A tyrosine on a helix of bacterial inorganic pyrophosphatase, flanked by lysines, histidines and other aromatic residues, marks the site this 66-residue minibinder is designed to cover.

Target sequence: MPDQTVTAGKDAPEVVNVIIEIQKGGGRNKYETDKTTGLRILDRVNATTLGYPTDYGYVPQTLCEDGDPLDALLVIDEPIAHGTLVPARPIGVLYMIDDGEGDEKLICVPKDDISKDHIKTVDDLEPHFKKKVEYFYAHVKDWKNNWQGVKVEFKGWGGPDEAKKIIQESIKRVGE

Starting binder: SEEEMKERVKELEKLLYMFAFEDPESEEAKELIKKLGVEGITTEDEAFDFVFDILDENPEYEKYRQ

The predicted pose of the binder on its target:
Amino acid sequence: MPDQTVTAGKDAPEVVNVIIEIQKGGGRNKYETDKTTGLRILDRVNATTLGYPTDYGYVPQTLCEDGDPLDALLVIDEPIAHGTLVPARPIGVLYMIDDGEGDEKLICVPKDDISKDHIKTVDDLEPHFKKKVEYFYAHVKDWKNNWQGVKVEFKGWGGPDEAKKIIQESIKRVGE
Amino acid sequence: SEEEMKERVKELEKLLYMFAFEDPESEEAKELIKKLGVEGITTEDEAFDFVFDILDENPEYEKYRQ
């Protein structure tokens, strides 16, 4: 079982392991990893063709308050294959409330992509990065005739220190 | 005017909507693209950058966004 043998990373929270579930620019399908079987499962098919703004996955051996592993957006130039373990450096965190529940999205860059060594925070990324992520989450579940139907509230962006605190809390929660 | 700002924001949001839900190659989409003067935009990402460049330059538009 993939998640039971792979940790959040020996150098967490400075470097965390991210397991890729969905690739940047992917289609309508939201995939997850079934923690019991290790199989890639189809969680839902979205009505929109909005592309994921980054690769998307999770940090193994973490637990958020909603009972799921910590979600991660991995900023890359070329999409990374599903199921790949990527050691990543946190650069920030998005706080939002999705359907009445708190939801944190970790923002990372690959540790070993030297072209991104200069990126320390999400503000070092391309213009509009934050707005692209917020637009994606605000609209990804919309239907054609209900463009504003999803109740997502964006509570702000934290820097790398806030991201590392979230990582540490999510690792600790597994042992509780 | 306030009415002109609302219409401008509606058009910008329609451009994004078309790339998310509709065929940007449709005649309706082509007419909107021509009206906005953005015939070179062919991808969702390009449309996003155009719209948010305008929104950044016109912060008063935010109160009219859906």
């Amino acid at each position: 079982m993939p998640d039971q043998t792979v940790t959040a990373g020996k150098d967490a929270p400075e470097v965390v392991n991210v397991i890729i579930e969905i690739q940047k620019g992917g289609g309508r399908n939201k995939y997850e990893t079934d923690k019991t079987t290790g199989l890639r499962i189809l969680d839902r098919v979205n009505a929109t063709t909005l592309g994921y703004p980054t690769d998307y996955g999770y940090v193994p051996q973490t637990l958020c308050e909603d009972g799921d592993p910590l979600d991660a957006l991995l900023v890359i130039d070329e999409p990374i294959a599903h199921g790949t373990l990527v050691p990543a450096r946190p650069i920030g965190v998005l706080y939002m409330i999705d359907d009445g529940e708190g939801d944190e999205k970790l923002i990372c860059v690959p540790k070993d992509d030297i072209s991104k060594d200069h990126i320390k925070t999400v503000d070092d990324l391309e213009p509009h990065f934050k707005k692209k992520v917020e637009y994606f989450y605000a609209h990804v579940k919309d239907w054609k005739n209900n463009w504003q139907g999803v109740k997502v509230e964006f509570k702000g962006w934290g820097g790398p220190d806030e991201a590392k605190k979230i990582i540490q809390e999510s690792i600790k929660r597994v042992g509780e | 005017s306030e009415e002109e700002m609302k219409e401008r924001v509606k058009e910008l949001e329609k451009l994004l909507y078309m790339f998310a839900f509709e065929d940007p190659e449709s005649e309706e989409a082509k007419e909107l693209i021509k009206k906005l003067g953005v015939e070179g935009i062919t991808t969702e990402d390009e449309a996003f950058d155009f719209v948010f460049d305008i929104l950044d330059e016109n912060p008063e538009y935010e109160k009219y966004r859906q």

The binder's first helix lies against that tyrosine, Y135, and the target loop from T48 to G51. Its third helix faces target H128, K131 and K132. All structures and outcomes here are computed predictions, and none comes from an experiment. Each variant is built from, and compared with, the best design so far.

## Variant 1: A20V+T43D+E44M

Binder A20 hydrogen-bonds through its backbone to target T48 and T49, E44 contacts target L50 and G51, and T43 has no steady partner. The variant ranks far better, and all three substitutions are kept.

The binder repositions. V20 makes a backbone hydrogen bond to target G51 and touches Y135, M44 rests on G51, and binder F21 gains target L50 and F136. A snugger nonpolar fit may explain the gain, though no single substitution can be credited.

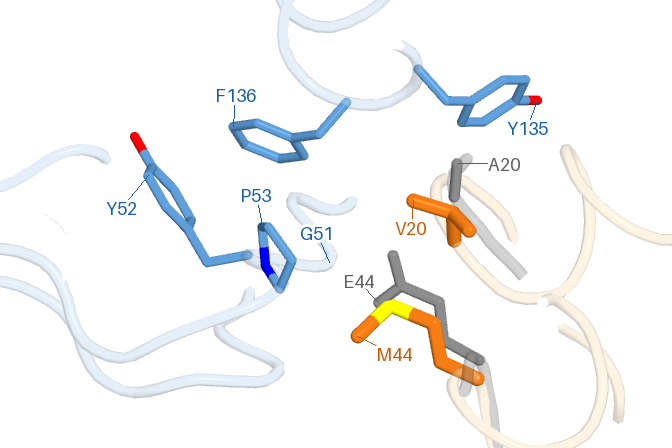
A20V and E44M near target G51 and Y135, with the old binder overlaid on the new pose: old side chains gray, new ones orange, target residues blue. Throughout, dashed lines are the polar contacts of just the one model drawn; the description keeps to bonds found in a majority of the models.

## Variant 2: E13I+L16M+F52W

In the first helix, E13 grazes target Y135 and L16 leans on it; in the third, F52 lies against target H128, K131 and K132. This combination ranks far worse, with no reliable placement of the binder. Tryptophan may be too bulky for that surface.

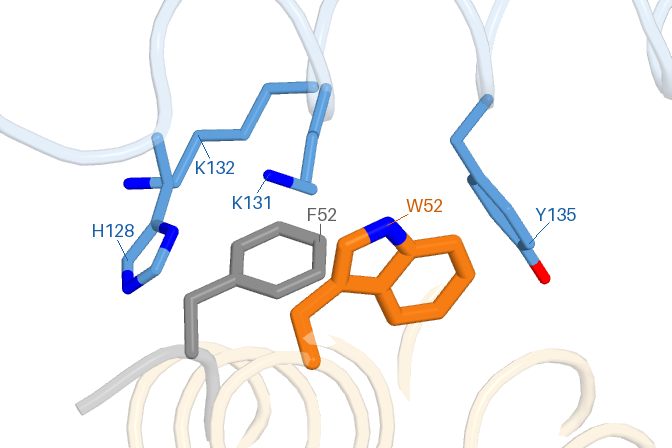
F52W beside target H128, K131 and K132.

## Variant 3: L16G+F21W+D56S

Binder L16 touches target Y135, F21 nestles among target L50, Y135, F136, H139 and V140, and D56 pairs with target K131. The result ranks far worse, and its docking is uncertain. Glycine tends to destabilize helices, tryptophan may crowd the pocket, and serine cannot form a salt bridge.

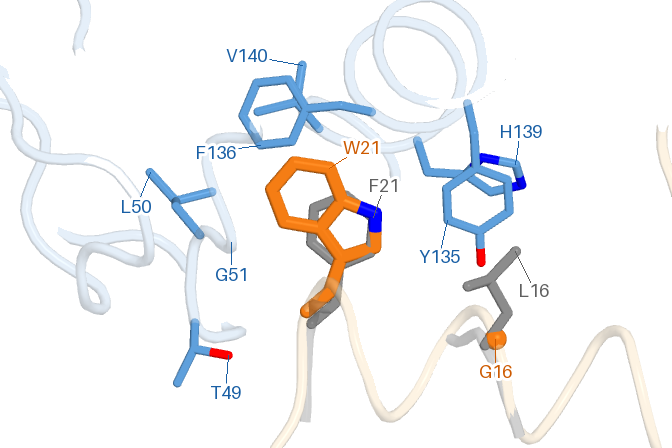
F21W and L16G, overlaid on the earlier pose, near target L50, Y135 and F136.

## Variant 4: D49S+F52H+D56S

Binder D49 and D56 form salt bridges with target K132 and K131, the lysines that F52 covers. Replacing all three ranks far worse. No dependable complex emerges, plausibly because two negative charges vanish opposite a positive patch.

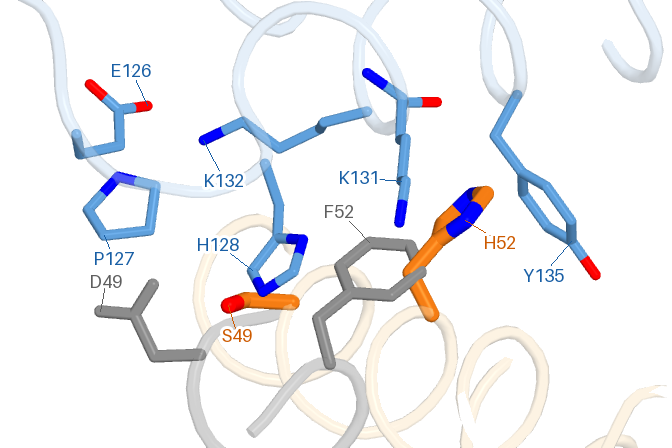
F52H and D49S near target H128, K131 and K132.

## Variant 5: V20F+E22M+F48P

Binder V20 sits against target G51 and Y135, the loop residue E22 brushes target T49, and F48 contacts target K132 and Y135. The variant ranks far worse.

F20 now bonds to the backbone of target L50 instead of G51, and binder F21 loses L50. The larger ring probably disturbs the fit along the loop, while proline may distort the third helix.

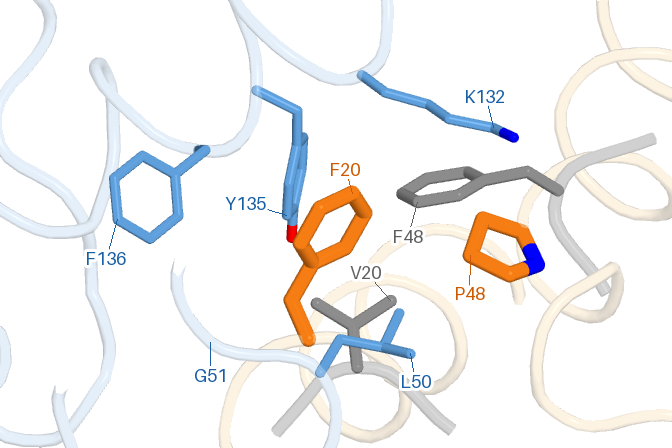
V20F and F48P near target L50, K132 and Y135.

## Variant 6: L16F+F21T+M44T

Binder L16 meets target Y135, F21 fills the neighboring pocket, and M44 touches target G51. These substitutions rank far worse and leave the binder's position unresolved. Threonine is probably too small and polar to replace the ring at 21.

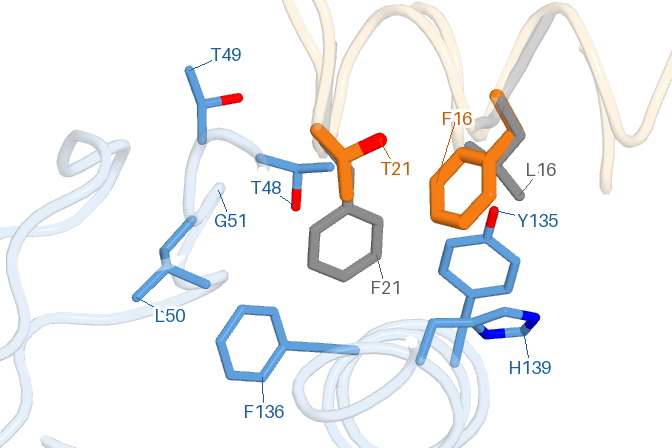
F21T and L16F, overlaid on the earlier pose, near target L50, Y135 and F136.

## Variant 7: F21L+M44L+D56E

Binder F21 occupies its pocket, M44 lies on target G51, and D56 pairs with target K131. Again the ranking is far worse, without a trustworthy pose. Each substitution preserves hydrophobicity or charge, which suggests that shape and reach matter too.

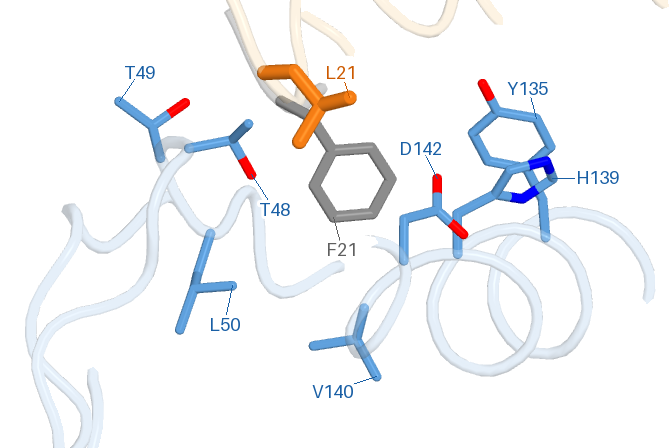
F21L, overlaid on the earlier pose, near target L50, H139 and V140.

## Variant 8: F21L+D45S+D56Q

Besides pocket residue F21, this changes binder D45, which bridges target K24 and K132, and D56, the partner of target K131. It ranks far worse, and the model cannot settle the binder. Losing both the ring and the charge pairs likely weakens both contact patches.

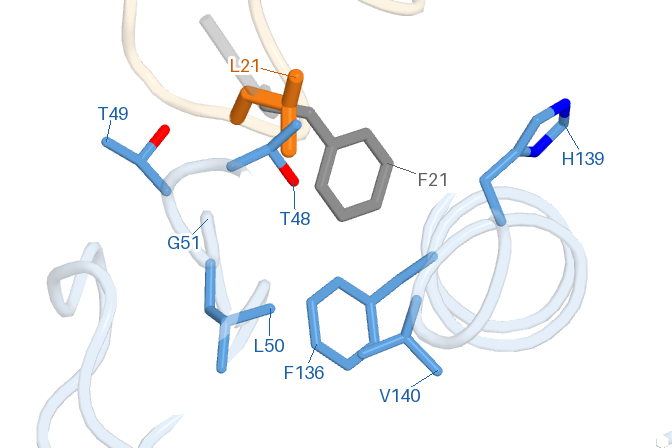
F21L, overlaid on the earlier pose, near target L50, F136 and V140.

## Variant 9: E13D+F21Q+F52Y

Binder E13 skims target Y135, F21 sits in the pocket, and F52 covers target H128, K131 and K132. The trio ranks far worse.

The binder shifts, with Q21 hydrogen-bonding to target T48 and lying against K144 and W147. Binder V20 loses target G51, and Y52 misses K132. A polar amide seems poorly suited to the largely nonpolar pocket.

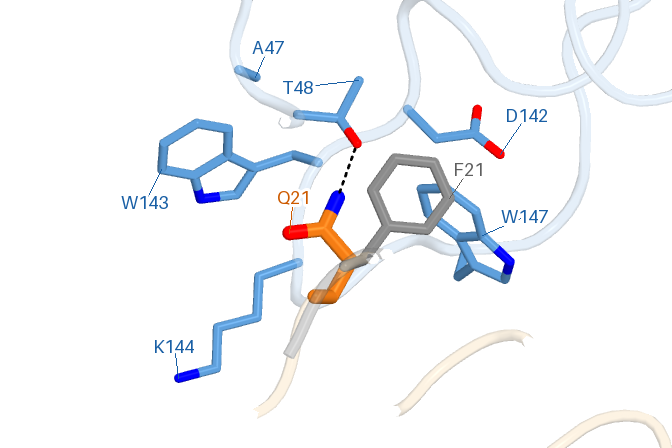
F21Q near target T48, K144 and W147, with the old binder overlaid on the new pose.

## Variant 10: L16M+F21M+E22H

Binder L16 rests on target Y135, F21 reaches target F136, H139 and V140, and E22 lightly touches target T49. This variant ranks worse.

M16 keeps the tyrosine contact, but M21 lies against target T48, L50 and W147, leaving the pocket's helical wall. Flexible methionine apparently cannot stand in for a flat ring.

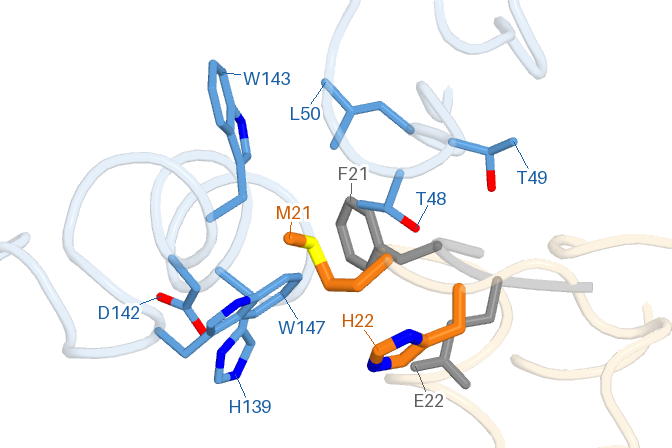
F21M and E22H near target T48, L50 and W147.

## Variant 11: Y17F+V20L+D49Q

Binder Y17 touches target H139 and hydrogen-bonds through its backbone to Y135. V20 holds target G51, and D49 pairs with target K132. The outcome ranks far worse, with no convincing pose. Extra length at 20 or the lost charge at 49 could be responsible.

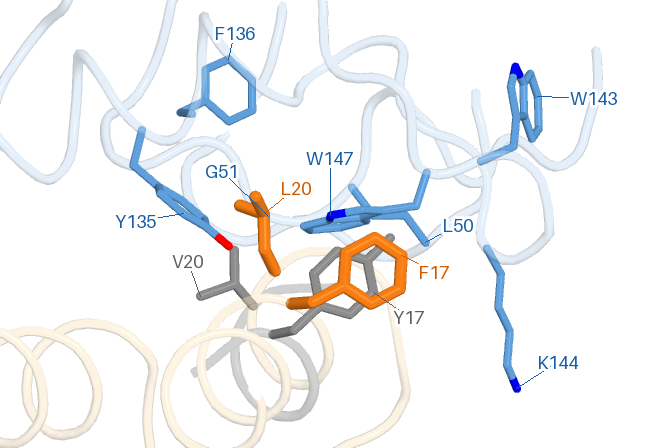
V20L and Y17F near target G51, Y135 and W143.

## Variant 12: M5K+L16I+M44Q

Binder M5 makes no lasting target contact, L16 touches target Y135, and M44 touches target G51. Together these rank far worse.

I16 retains Y135 and Q44 hydrogen-bonds to the backbone of target T49 and G51, but the binder moves and V20 loses G51. The contacts do not reveal which substitution drives the move.

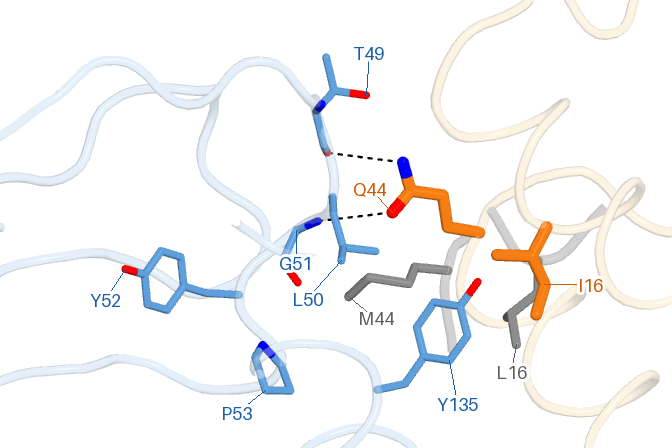
M44Q and L16I near target T49, G51 and Y135.

## Variant 13: D45Q+F48L+F52S

Along the third helix, D45 pairs with target K24 and K132, F48 contacts target K132 and Y135, and F52 spans target H128, K131 and K132. The variant ranks far worse and lacks a credible pose. Losing the charge at 45 and the ring at 52 may leave the lysines poorly matched.

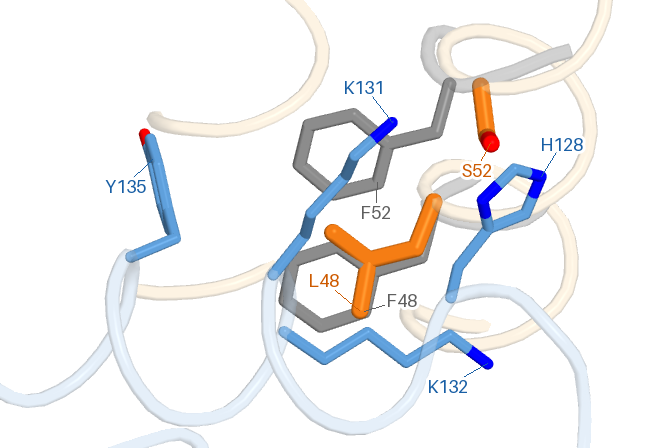
F48L and F52S, overlaid on the earlier pose, near target H128, K131 and K132.

## Variant 14: E13Y+L16I+F48A

Binder E13 only grazes target Y135, while L16 and F48 both lie against it, with F48 also touching target K132. This set ranks better and becomes the best design so far.

Y13 now lies on target Y135 and makes a backbone hydrogen bond to it. I16 keeps its contact, and A48 touches only K132. The new ring may take over covering Y135 from the one removed at 48.

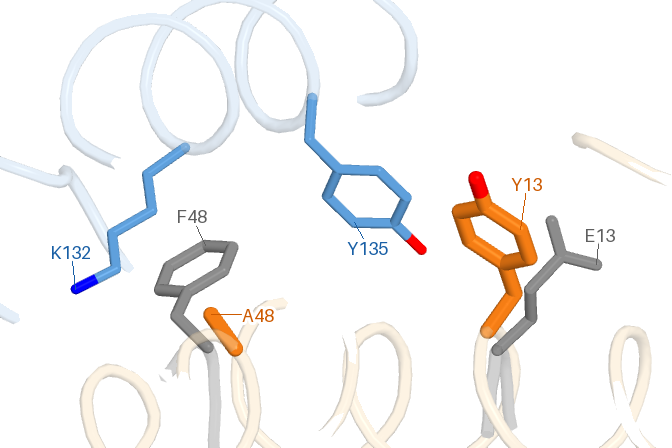
F48A and E13Y beside target K132 and Y135.

## Variant 15: E22D+I33R+M44Q

Binder E22 has a glancing contact with target T49, I33 in the second helix has no steady partner, and M44 touches target K24 and G51. The variant ranks better, so all three substitutions carry forward.

D22 forms a backbone hydrogen bond with target T49, and Q44 bonds to the backbone of G51. Binder V20 gains target F136 and F21 gains W143, although Y13 loses its hydrogen bond. Closer pairing with the loop probably helps. M44Q, like L16I, also appears in variant 12, so a substitution can fare differently in different company.

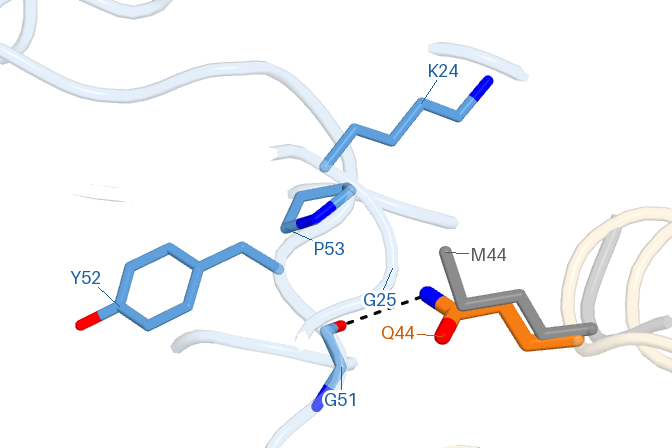
M44Q near target K24 and G51.

## Variant 16: V20L+F21Y+D22E

Binder V20 contacts target G51 and F136, F21 fills the pocket out to target W143, and D22 bonds to target T49. This variant ranks worse.

Y21 hydrogen-bonds to the backbone of target F136 and V140 but loses Y135 and W143. L20 loses F136, and E22 gives up the T49 bond. The longer side chains seem to cost more in fit than new hydrogen bonds repay.

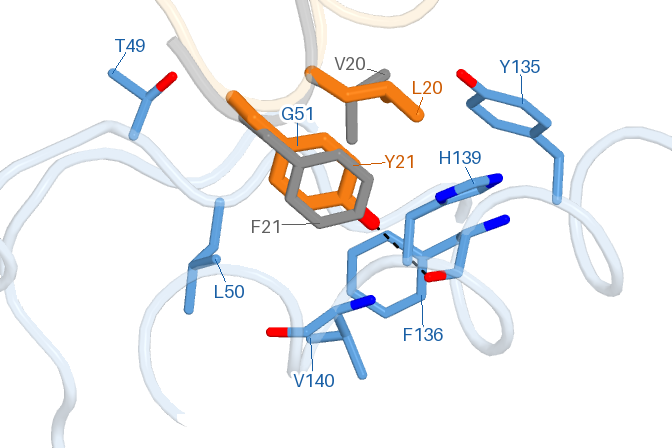
F21Y and V20L near target G51, F136 and V140.

## What the target asks of a binder

Variant 15 is the best overall. It ranks far better than the start and has a confidently predicted interface.

Final binder: SEEEMKERVKELYKLIYMFVFDDPESEEAKELRKKLGVEGITDQDEAADFVFDILDENPEYEKYRQ

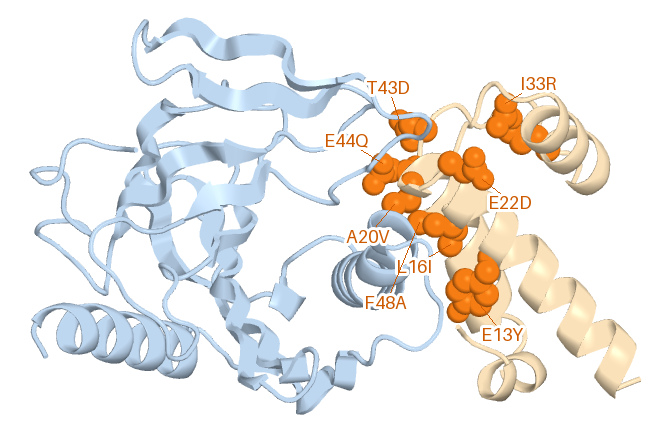
The final complex, with the target pale blue, the binder pale orange and side chains that differ from the start as orange spheres.

The predictions favor phenylalanine at binder position 21, in the pocket formed by target L50, Y135, F136, H139, V140 and W143. Every variant replacing it ranks lower, though always with other substitutions alongside. Next to it, they favor compact V20, with D22 and Q44, to hydrogen-bond along the backbone of the target loop at T49 and G51. Binder Y13, I16 and Y17 surround target Y135, and in that setting alanine suffices at 48.

Opposite target K24, H128, K131 and K132, the predictions favor binder F52 amid aspartates at 45, 49, 53 and 56, although D53 is never varied. They argue against enlarging position 20, replacing the phenylalanine at 21 or 52, and neutralizing the aspartates that meet the lysines.